User: This site on KhpA, an RNA-binding protein from Verrucomicrobiae, sets greasy helix side chains beside charged groups and an exposed strand edge. How can a nanobody cover the former without leaving the latter short of partners?

Target sequence: MQKYVEFVIKGLVENPDAMQIETEEKEGLTVFKVKLHPDDMGKVIGKQGNTINAIRGLLQAGSAKVNERCALEVTELEV

Starting nanobody: QVQLQESGGGLVQAGGSLRLSCAASGGTISRYYMAWFRQAPGKAREFAAGISRSGSYTDYEDSVKGRFTISRDNAKNTMYLQMNSLKPEDTAVYYCAAAVGYDYSYLRFYGRYAYWGKGTQVTVSS

A model of the two together, with the target as the first chain:
Amino acid sequence: MQKYVEFVIKGLVENPDAMQIETEEKEGLTVFKVKLHPDDMGKVIGKQGNTINAIRGLLQAGSAKVNERCALEVTELEV
Amino acid sequence: QVQLQESGGGLVQAGGSLRLSCAASGGTISRYYMAWFRQAPGKAREFAAGISRSGSYTDYEDSVKGRFTISRDNAKNTMYLQMNSLKPEDTAVYYCAAAVGYDYSYLRFYGRYAYWGKGTQVTVSS
């Protein structure tokens, strides 16, 4: 599922080389923590979360097919 | 636990400006993403502006975009809302709020905010 998240988000942003993904385990849940350039945050989230929720919908469907539990978080690059 | 206190509200004529402050005590704000919400009489509490932990990402409700500026000074443990070109429809109680976490897709979502100020009244006369 990480390749799906990476592919989709890199297609949405203007600064794909700045993007970082960390994977964390939380009680059987795999969390993809995507760190974005500030100028790209709105492009990934979308108006009222529409874009990020569409990404989450497909992530959930794909992860269910392989019996995984996955979640997506978006945050700023660390300084 | 962090405690939040708003200040800077008051009565102002339409077209005027106000600067709200949200001072924190009992903890540092550097751990929190933060927001201003507002509640007009008879209406639900609504998102106005939000800011990431570092201040590098900000978001605004469409009705205030270009007129309001959210900022933070983590060294002074304070968040601000500069409100310019005020309109009568901006009349509300303004609340500052803070949430622990890193997921800014929820910046507008009031249910994620654990810490709230008591609010400051802003009244814009026509």

Expert: The starting binder uses CDR2 and CDR3. In CDR2, S52, S54 and S56 hydrogen-bond to target E76, and Y57 covers target M41 and I45. In CDR3, Y104 pairs with the backbone of target V74, while D103, S105 and Y106 meet target R56. Numbering runs sequentially along each chain, not by an antibody scheme. All structures and binding changes here are computed predictions, not observations.

User: Taking that binder as the reference, what does Y33→N/Y57→P do?

Expert: It is predicted to bind worse, and no reliable pose emerges. Y33, in CDR1, has no steady target contact, whereas Y57 rests on target M41 and I45. Proline may remove that cover and distort the loop, though either substitution could be responsible.

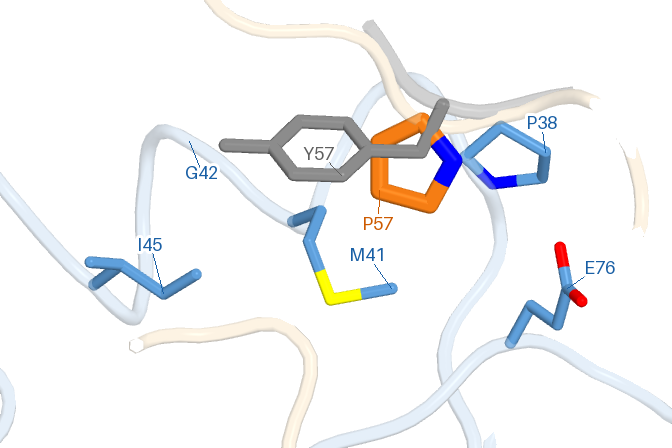
Y57→P is overlaid on the earlier pose near target M41 and I45, with the old side chain gray, the new one orange and target residues blue. In every panel, a dashed line is a polar contact in that particular model; the text goes by what most predictions agree on, which may be fewer bonds.

User: What about S56→F/D103→K?

Expert: The calculation disfavors it and leaves the placement uncertain. Binder S56 touches target P38 and hydrogen-bonds to E76, a bond the phenylalanine side chain cannot make. D103 forms a salt bridge with target R56, so lysine would plausibly turn attraction into repulsion.

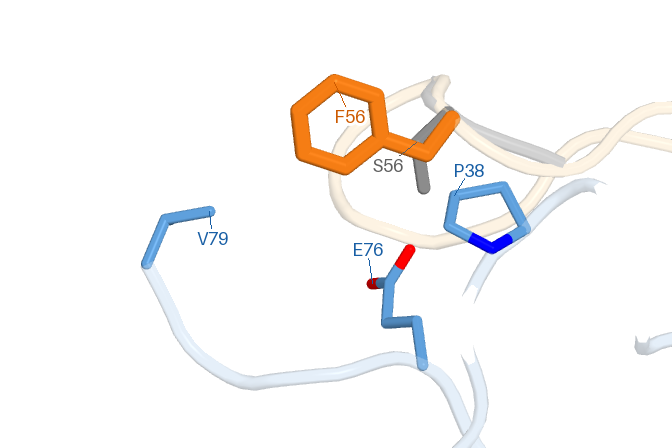
S56→F is overlaid on the earlier pose beside target P38 and E76.

User: And S54→T/D103→N?

Expert: This is expected to be a weaker binder, again without a trustworthy pose. Asparagine keeps the shape of D103 but lacks its charge for target R56. Threonine adds a branch where S54 bonds to target E76. Either might matter.

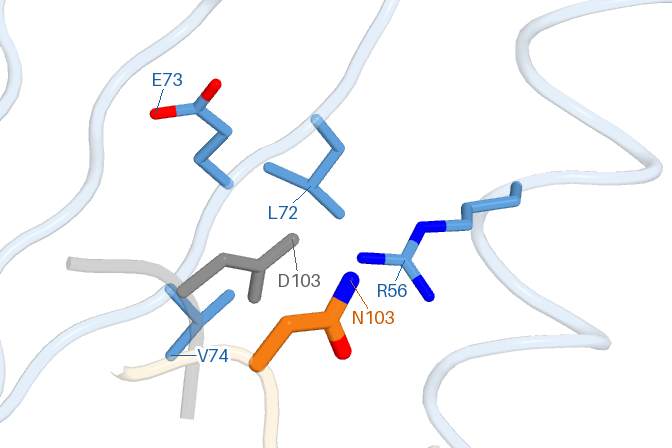
D103→N is shown with target R56, E73 and V74.

User: How does Y102→F/S105→Y fare?

Expert: The pair is predicted to weaken binding, with no dependable structure. Y102 bonds to target T75 through its backbone, which phenylalanine could also do. That casts suspicion on position 105, where serine fits against target I45 and I52 and bonds to R56, perhaps leaving no room for a ring.

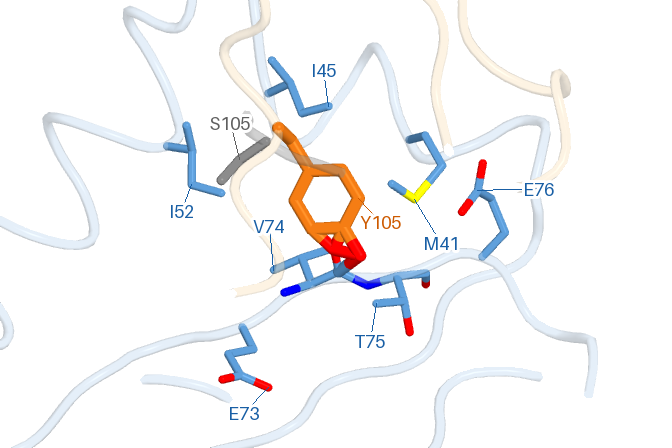
S105→Y is shown with target I45, I52 and V74.

User: What happens with S52→G/Y106→F?

Expert: It is predicted to bind better and becomes the reference. Binder G52 only grazes target E76, and F106 has less contact with target R56 than the tyrosine does. Binder S56 also loses its bond to E76, while R53 gains one to target T75. CDR2 may be settling differently, but these contacts do not clearly explain the gain.

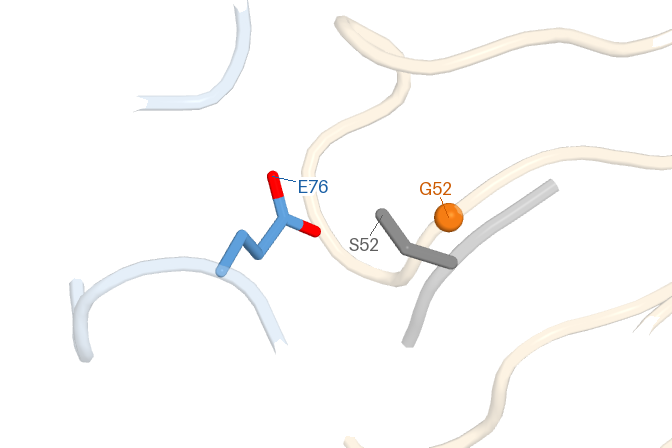
S52→G is shown beside target E76.

User: From there, what does Y102→H/F106→Y do?

Expert: The calculation favors it, so H102 and the restored Y106 carry forward alongside G52. Histidine gives up the tyrosine's backbone bond and packing with target T75, merely brushing E73, V74 and T75. Position 106 stays marginal at target R56. The contacts offer no evident reason for the improvement.

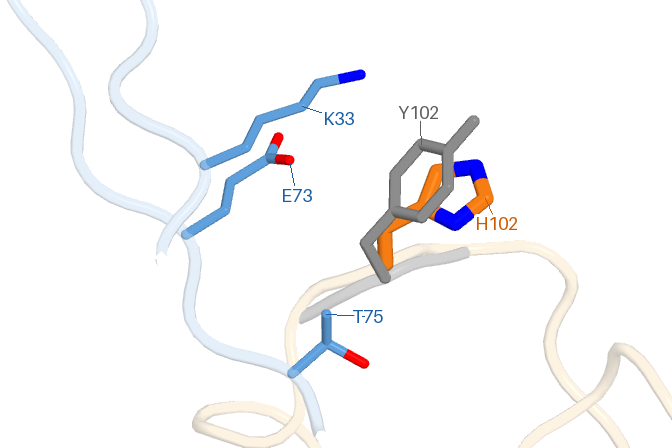
Y102→H is shown with target K33, E73 and T75.

User: What about R53→P/Y104→M?

Expert: That is expected to be a much weaker binder. R53 hydrogen-bonds to target T75 and the E76 backbone, whereas proline only leans on E76. M104 keeps the tyrosine's packing on target M41, T75 and E76 and its backbone pairing with V74, but loses the bond to E76. Both substitutions remove polar contacts, so this step cannot apportion the blame.

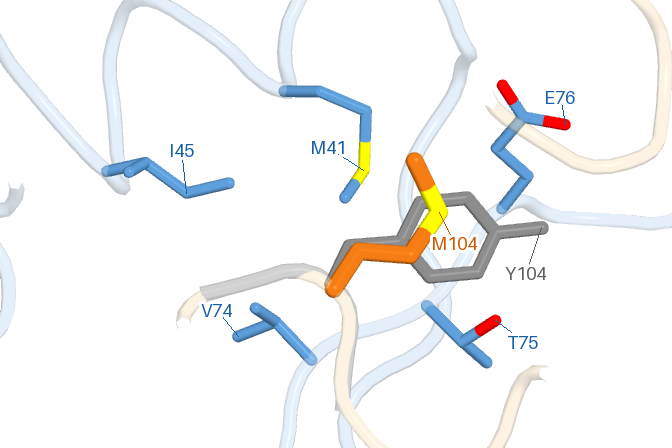
Y104→M is shown with target M41, V74, T75 and E76.

User: And R53→K/D103→E?

Expert: It is predicted to bind far worse, and its pose is unresolved. Both charges are retained, so geometry is the likelier issue. Lysine may not reproduce the arginine's bonds to target T75 and E76. Glutamate may be too long to bridge to target R56 while bonding to the V74 backbone, as D103 does.

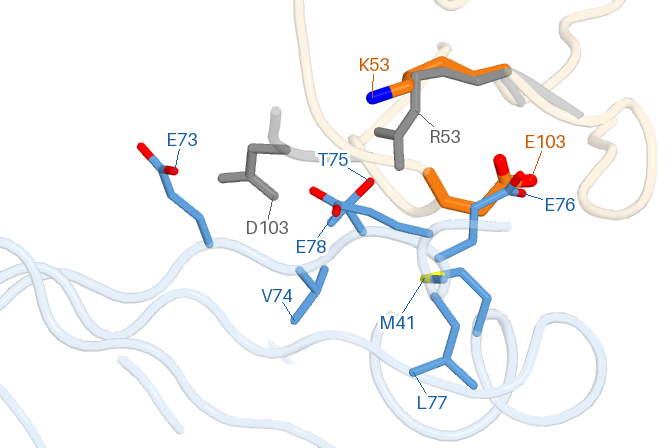
D103→E and R53→K are overlaid on the earlier pose along target E73 through E78.

User: What does S54→Y do alone?

Expert: The calculation strongly disfavors it. Tyrosine keeps the backbone bond to target E76 and lies against E76, L77 and E78, but the serine's side-chain bond disappears. Binder R53 loses its bonds to T75 and E76, while Y57 gains a backbone bond to E76 and S105 gains contact with target I45. The added contacts apparently fail to repay the losses.

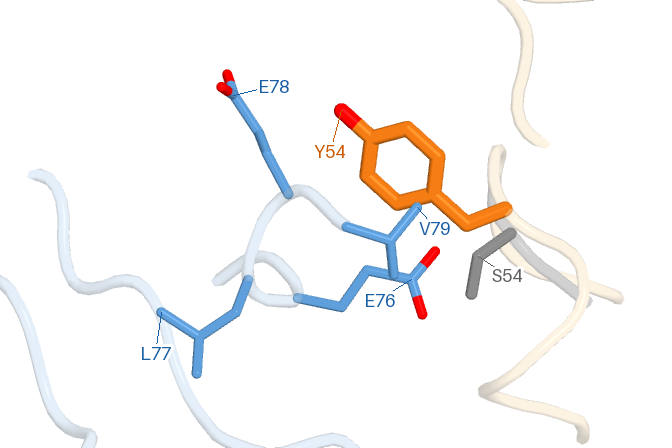
S54→Y is shown with target E76, L77 and E78.

User: How about S56→A/Y57→W?

Expert: Predicted binding is about the same, and the reference stays. Binder A56 still touches target P38, and W57 covers target M41 and I45 as tyrosine does. The serine hydroxyl, no longer bonded to E76 in this reference, seems dispensable.

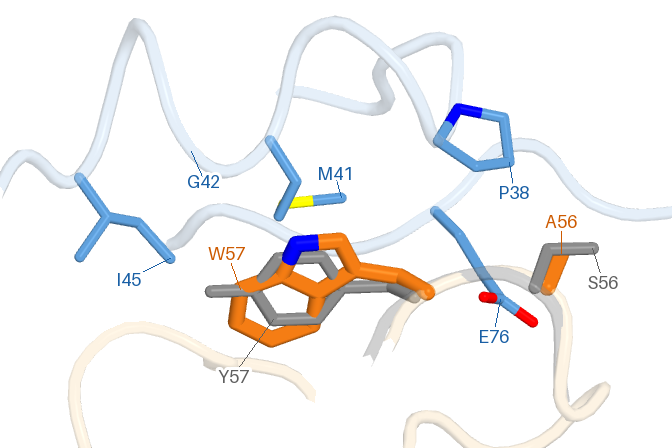
Y57→W and S56→A are shown with target P38, M41 and I45.

User: What follows from H102→Y/S105→R?

Expert: The pair is predicted to weaken binding sharply, and no convincing pose results. Y102, replacing a lightly touching histidine, is already accommodated in earlier references, so arginine is the likelier cause. It would put bulk and positive charge where serine touches target I52 and bonds to the positive R56.

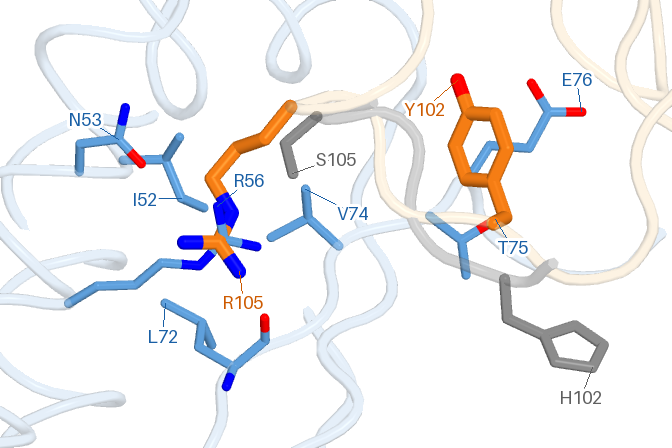
S105→R and H102→Y are overlaid on the earlier pose near target I52, R56 and T75.

User: What about S54→W/Y104→M?

Expert: This is expected to be a stronger binder and becomes the reference. W54 trades the serine's side-chain bond for packing on target E76 and E78, keeping its backbone bond. M104 retains the tyrosine's packing and pairing with target V74, without its bond to E76. Binder R53 loses its bonds to T75 and E76, but S56 and the Y57 backbone now bond to E76. Since Y54 makes similar contacts and fares badly, ring packing alone seems an insufficient explanation.

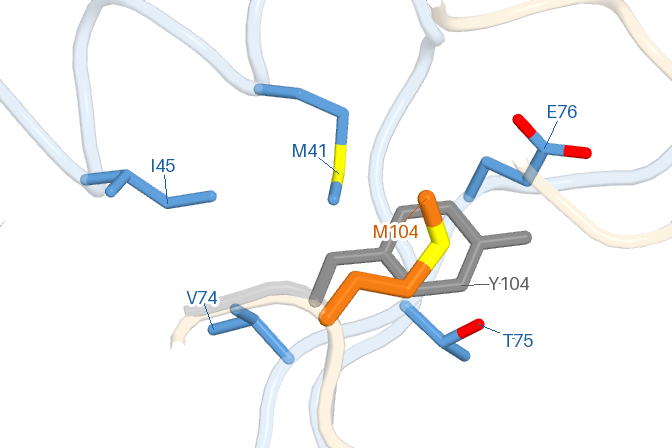
Y104→M is shown among target M41, I45, V74 and E76.

User: And S56→G on that background?

Expert: It is predicted to strengthen binding, and it carries forward. The serine's contact with target P38 goes, and the backbones of binder G56 and G55 now bond to target E76. Y57 shifts its packing from E76 to target G42, while Y106 loosens from target R56. Glycine probably lets the loop turn its backbone NH groups toward the carboxylate.

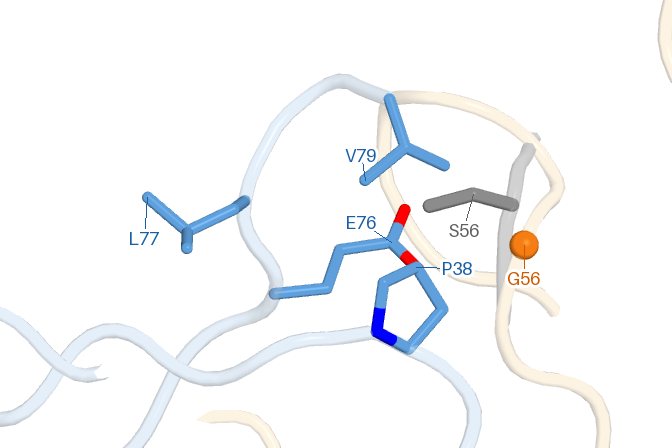
S56→G is shown with target P38 and E76.

User: What does G55→R/Y57→W do?

Expert: It is predicted to bind much worse, with no reliable placement. G55 and Y57 both offer backbone bonds to target E76, and Y57 rests on target M41 and G42. Tryptophan is tolerated earlier, alongside A56, so the turn may need glycine at 55, though the rearranged loop might also reject the larger ring.

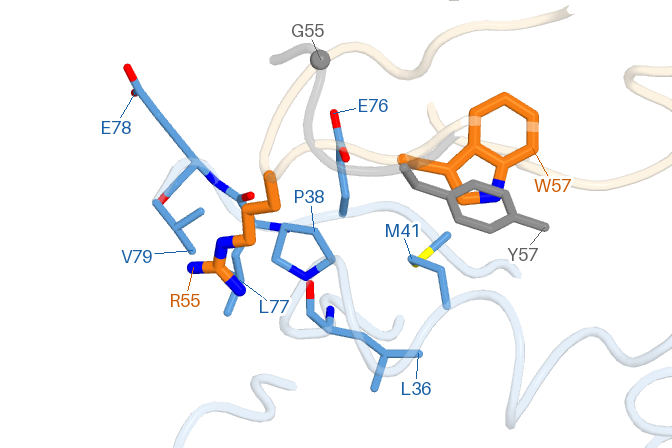
Y57→W and G55→R are overlaid on the earlier pose near target M41, E76 and E78.

User: How does S105→D fare?

Expert: The calculation disfavors it heavily and finds no secure pose. Serine bonds to target R56 while sitting against I45 and I52. Aspartate could attract the arginine, but burying a charge against those isoleucines probably costs more.

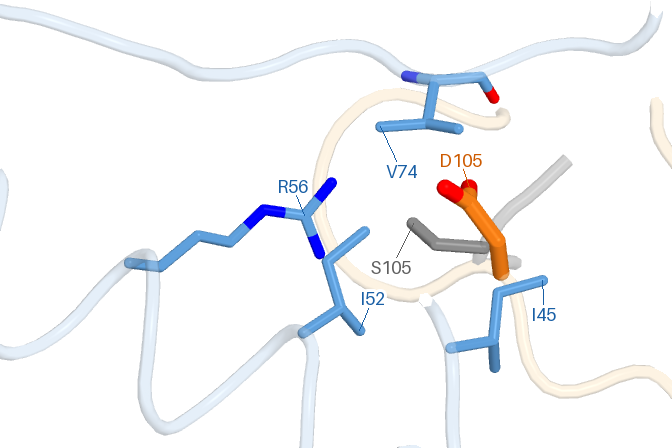
S105→D is shown with target I45, I52 and R56.

User: What about M104→Y?

Expert: Expect a far weaker binder. Tyrosine makes the same packing and backbone contacts as methionine and regains its bond to target E76. However, binder G55 loses its bond to E76, and Y57 leaves target G42. The rigid ring may disturb CDR2's grip on that glutamate. This step isolates methionine's advantage in this background.

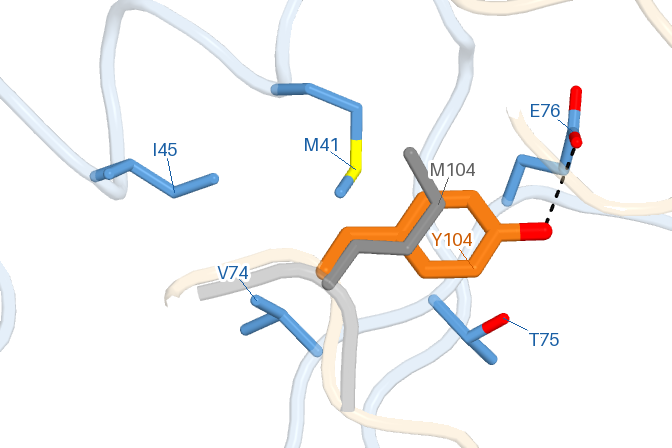
M104→Y is shown with target M41, V74 and E76.

User: And H102→T/R108→L?

Expert: The pair is predicted to weaken binding greatly. T102 gains a hydrogen bond to target E73, where histidine only skims V74 and T75. Position 108, in CDR3, just grazes target Q48 with either side chain. These contacts do not account for the loss.

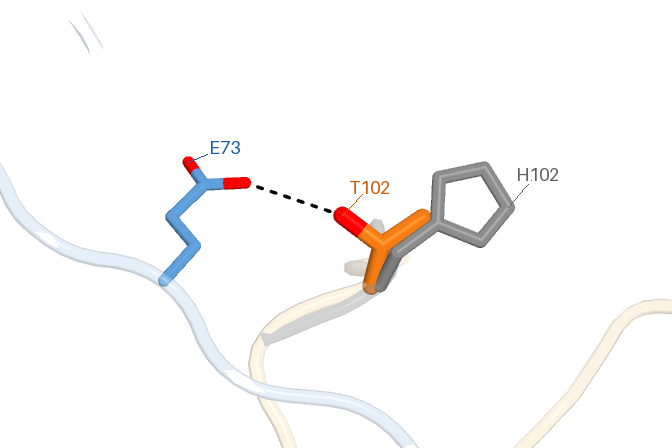
H102→T is shown beside target E73.

User: Which design is best overall?

Expert: The one carrying S52→G/S54→W/S56→G/Y102→H/Y104→M. It is predicted to bind far better than the start, with a confidently modelled interface.

Its sequence: QVQLQESGGGLVQAGGSLRLSCAASGGTISRYYMAWFRQAPGKAREFAAGIGRWGGYTDYEDSVKGRFTISRDNAKNTMYLQMNSLKPEDTAVYYCAAAVGHDMSYLRFYGRYAYWGKGTQVTVSS

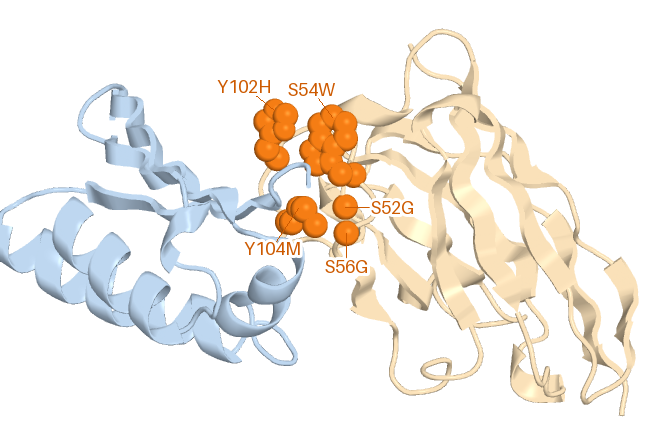
The final complex shows the target in pale blue and the binder in pale orange, with side chains that differ from the start as orange spheres.

User: So what does this target want from a binder?

Expert: The predictions favor a CDR2 turn that cradles target E76 with backbone hydrogen bonds from binder positions 53 through 57, with glycine at 56 and probably 55. Around that turn, W54 lies on target E76 and E78, and an aromatic at 57 covers target M41.

In CDR3, they favor a short acid at 103 for target R56, a flexible nonpolar methionine at 104 that covers target M41 while its backbone pairs with V74, and a small neutral serine at 105 between target I45, I52 and R56.

They argue against bulk or charge at binder 105 and tyrosine at 54 as a lone substitution. Replacing D103 or putting proline in CDR2 also looks risky, though that evidence comes only from paired substitutions. An extra hydrogen bond is no guarantee of better predicted binding, especially if it disturbs the turn around target E76.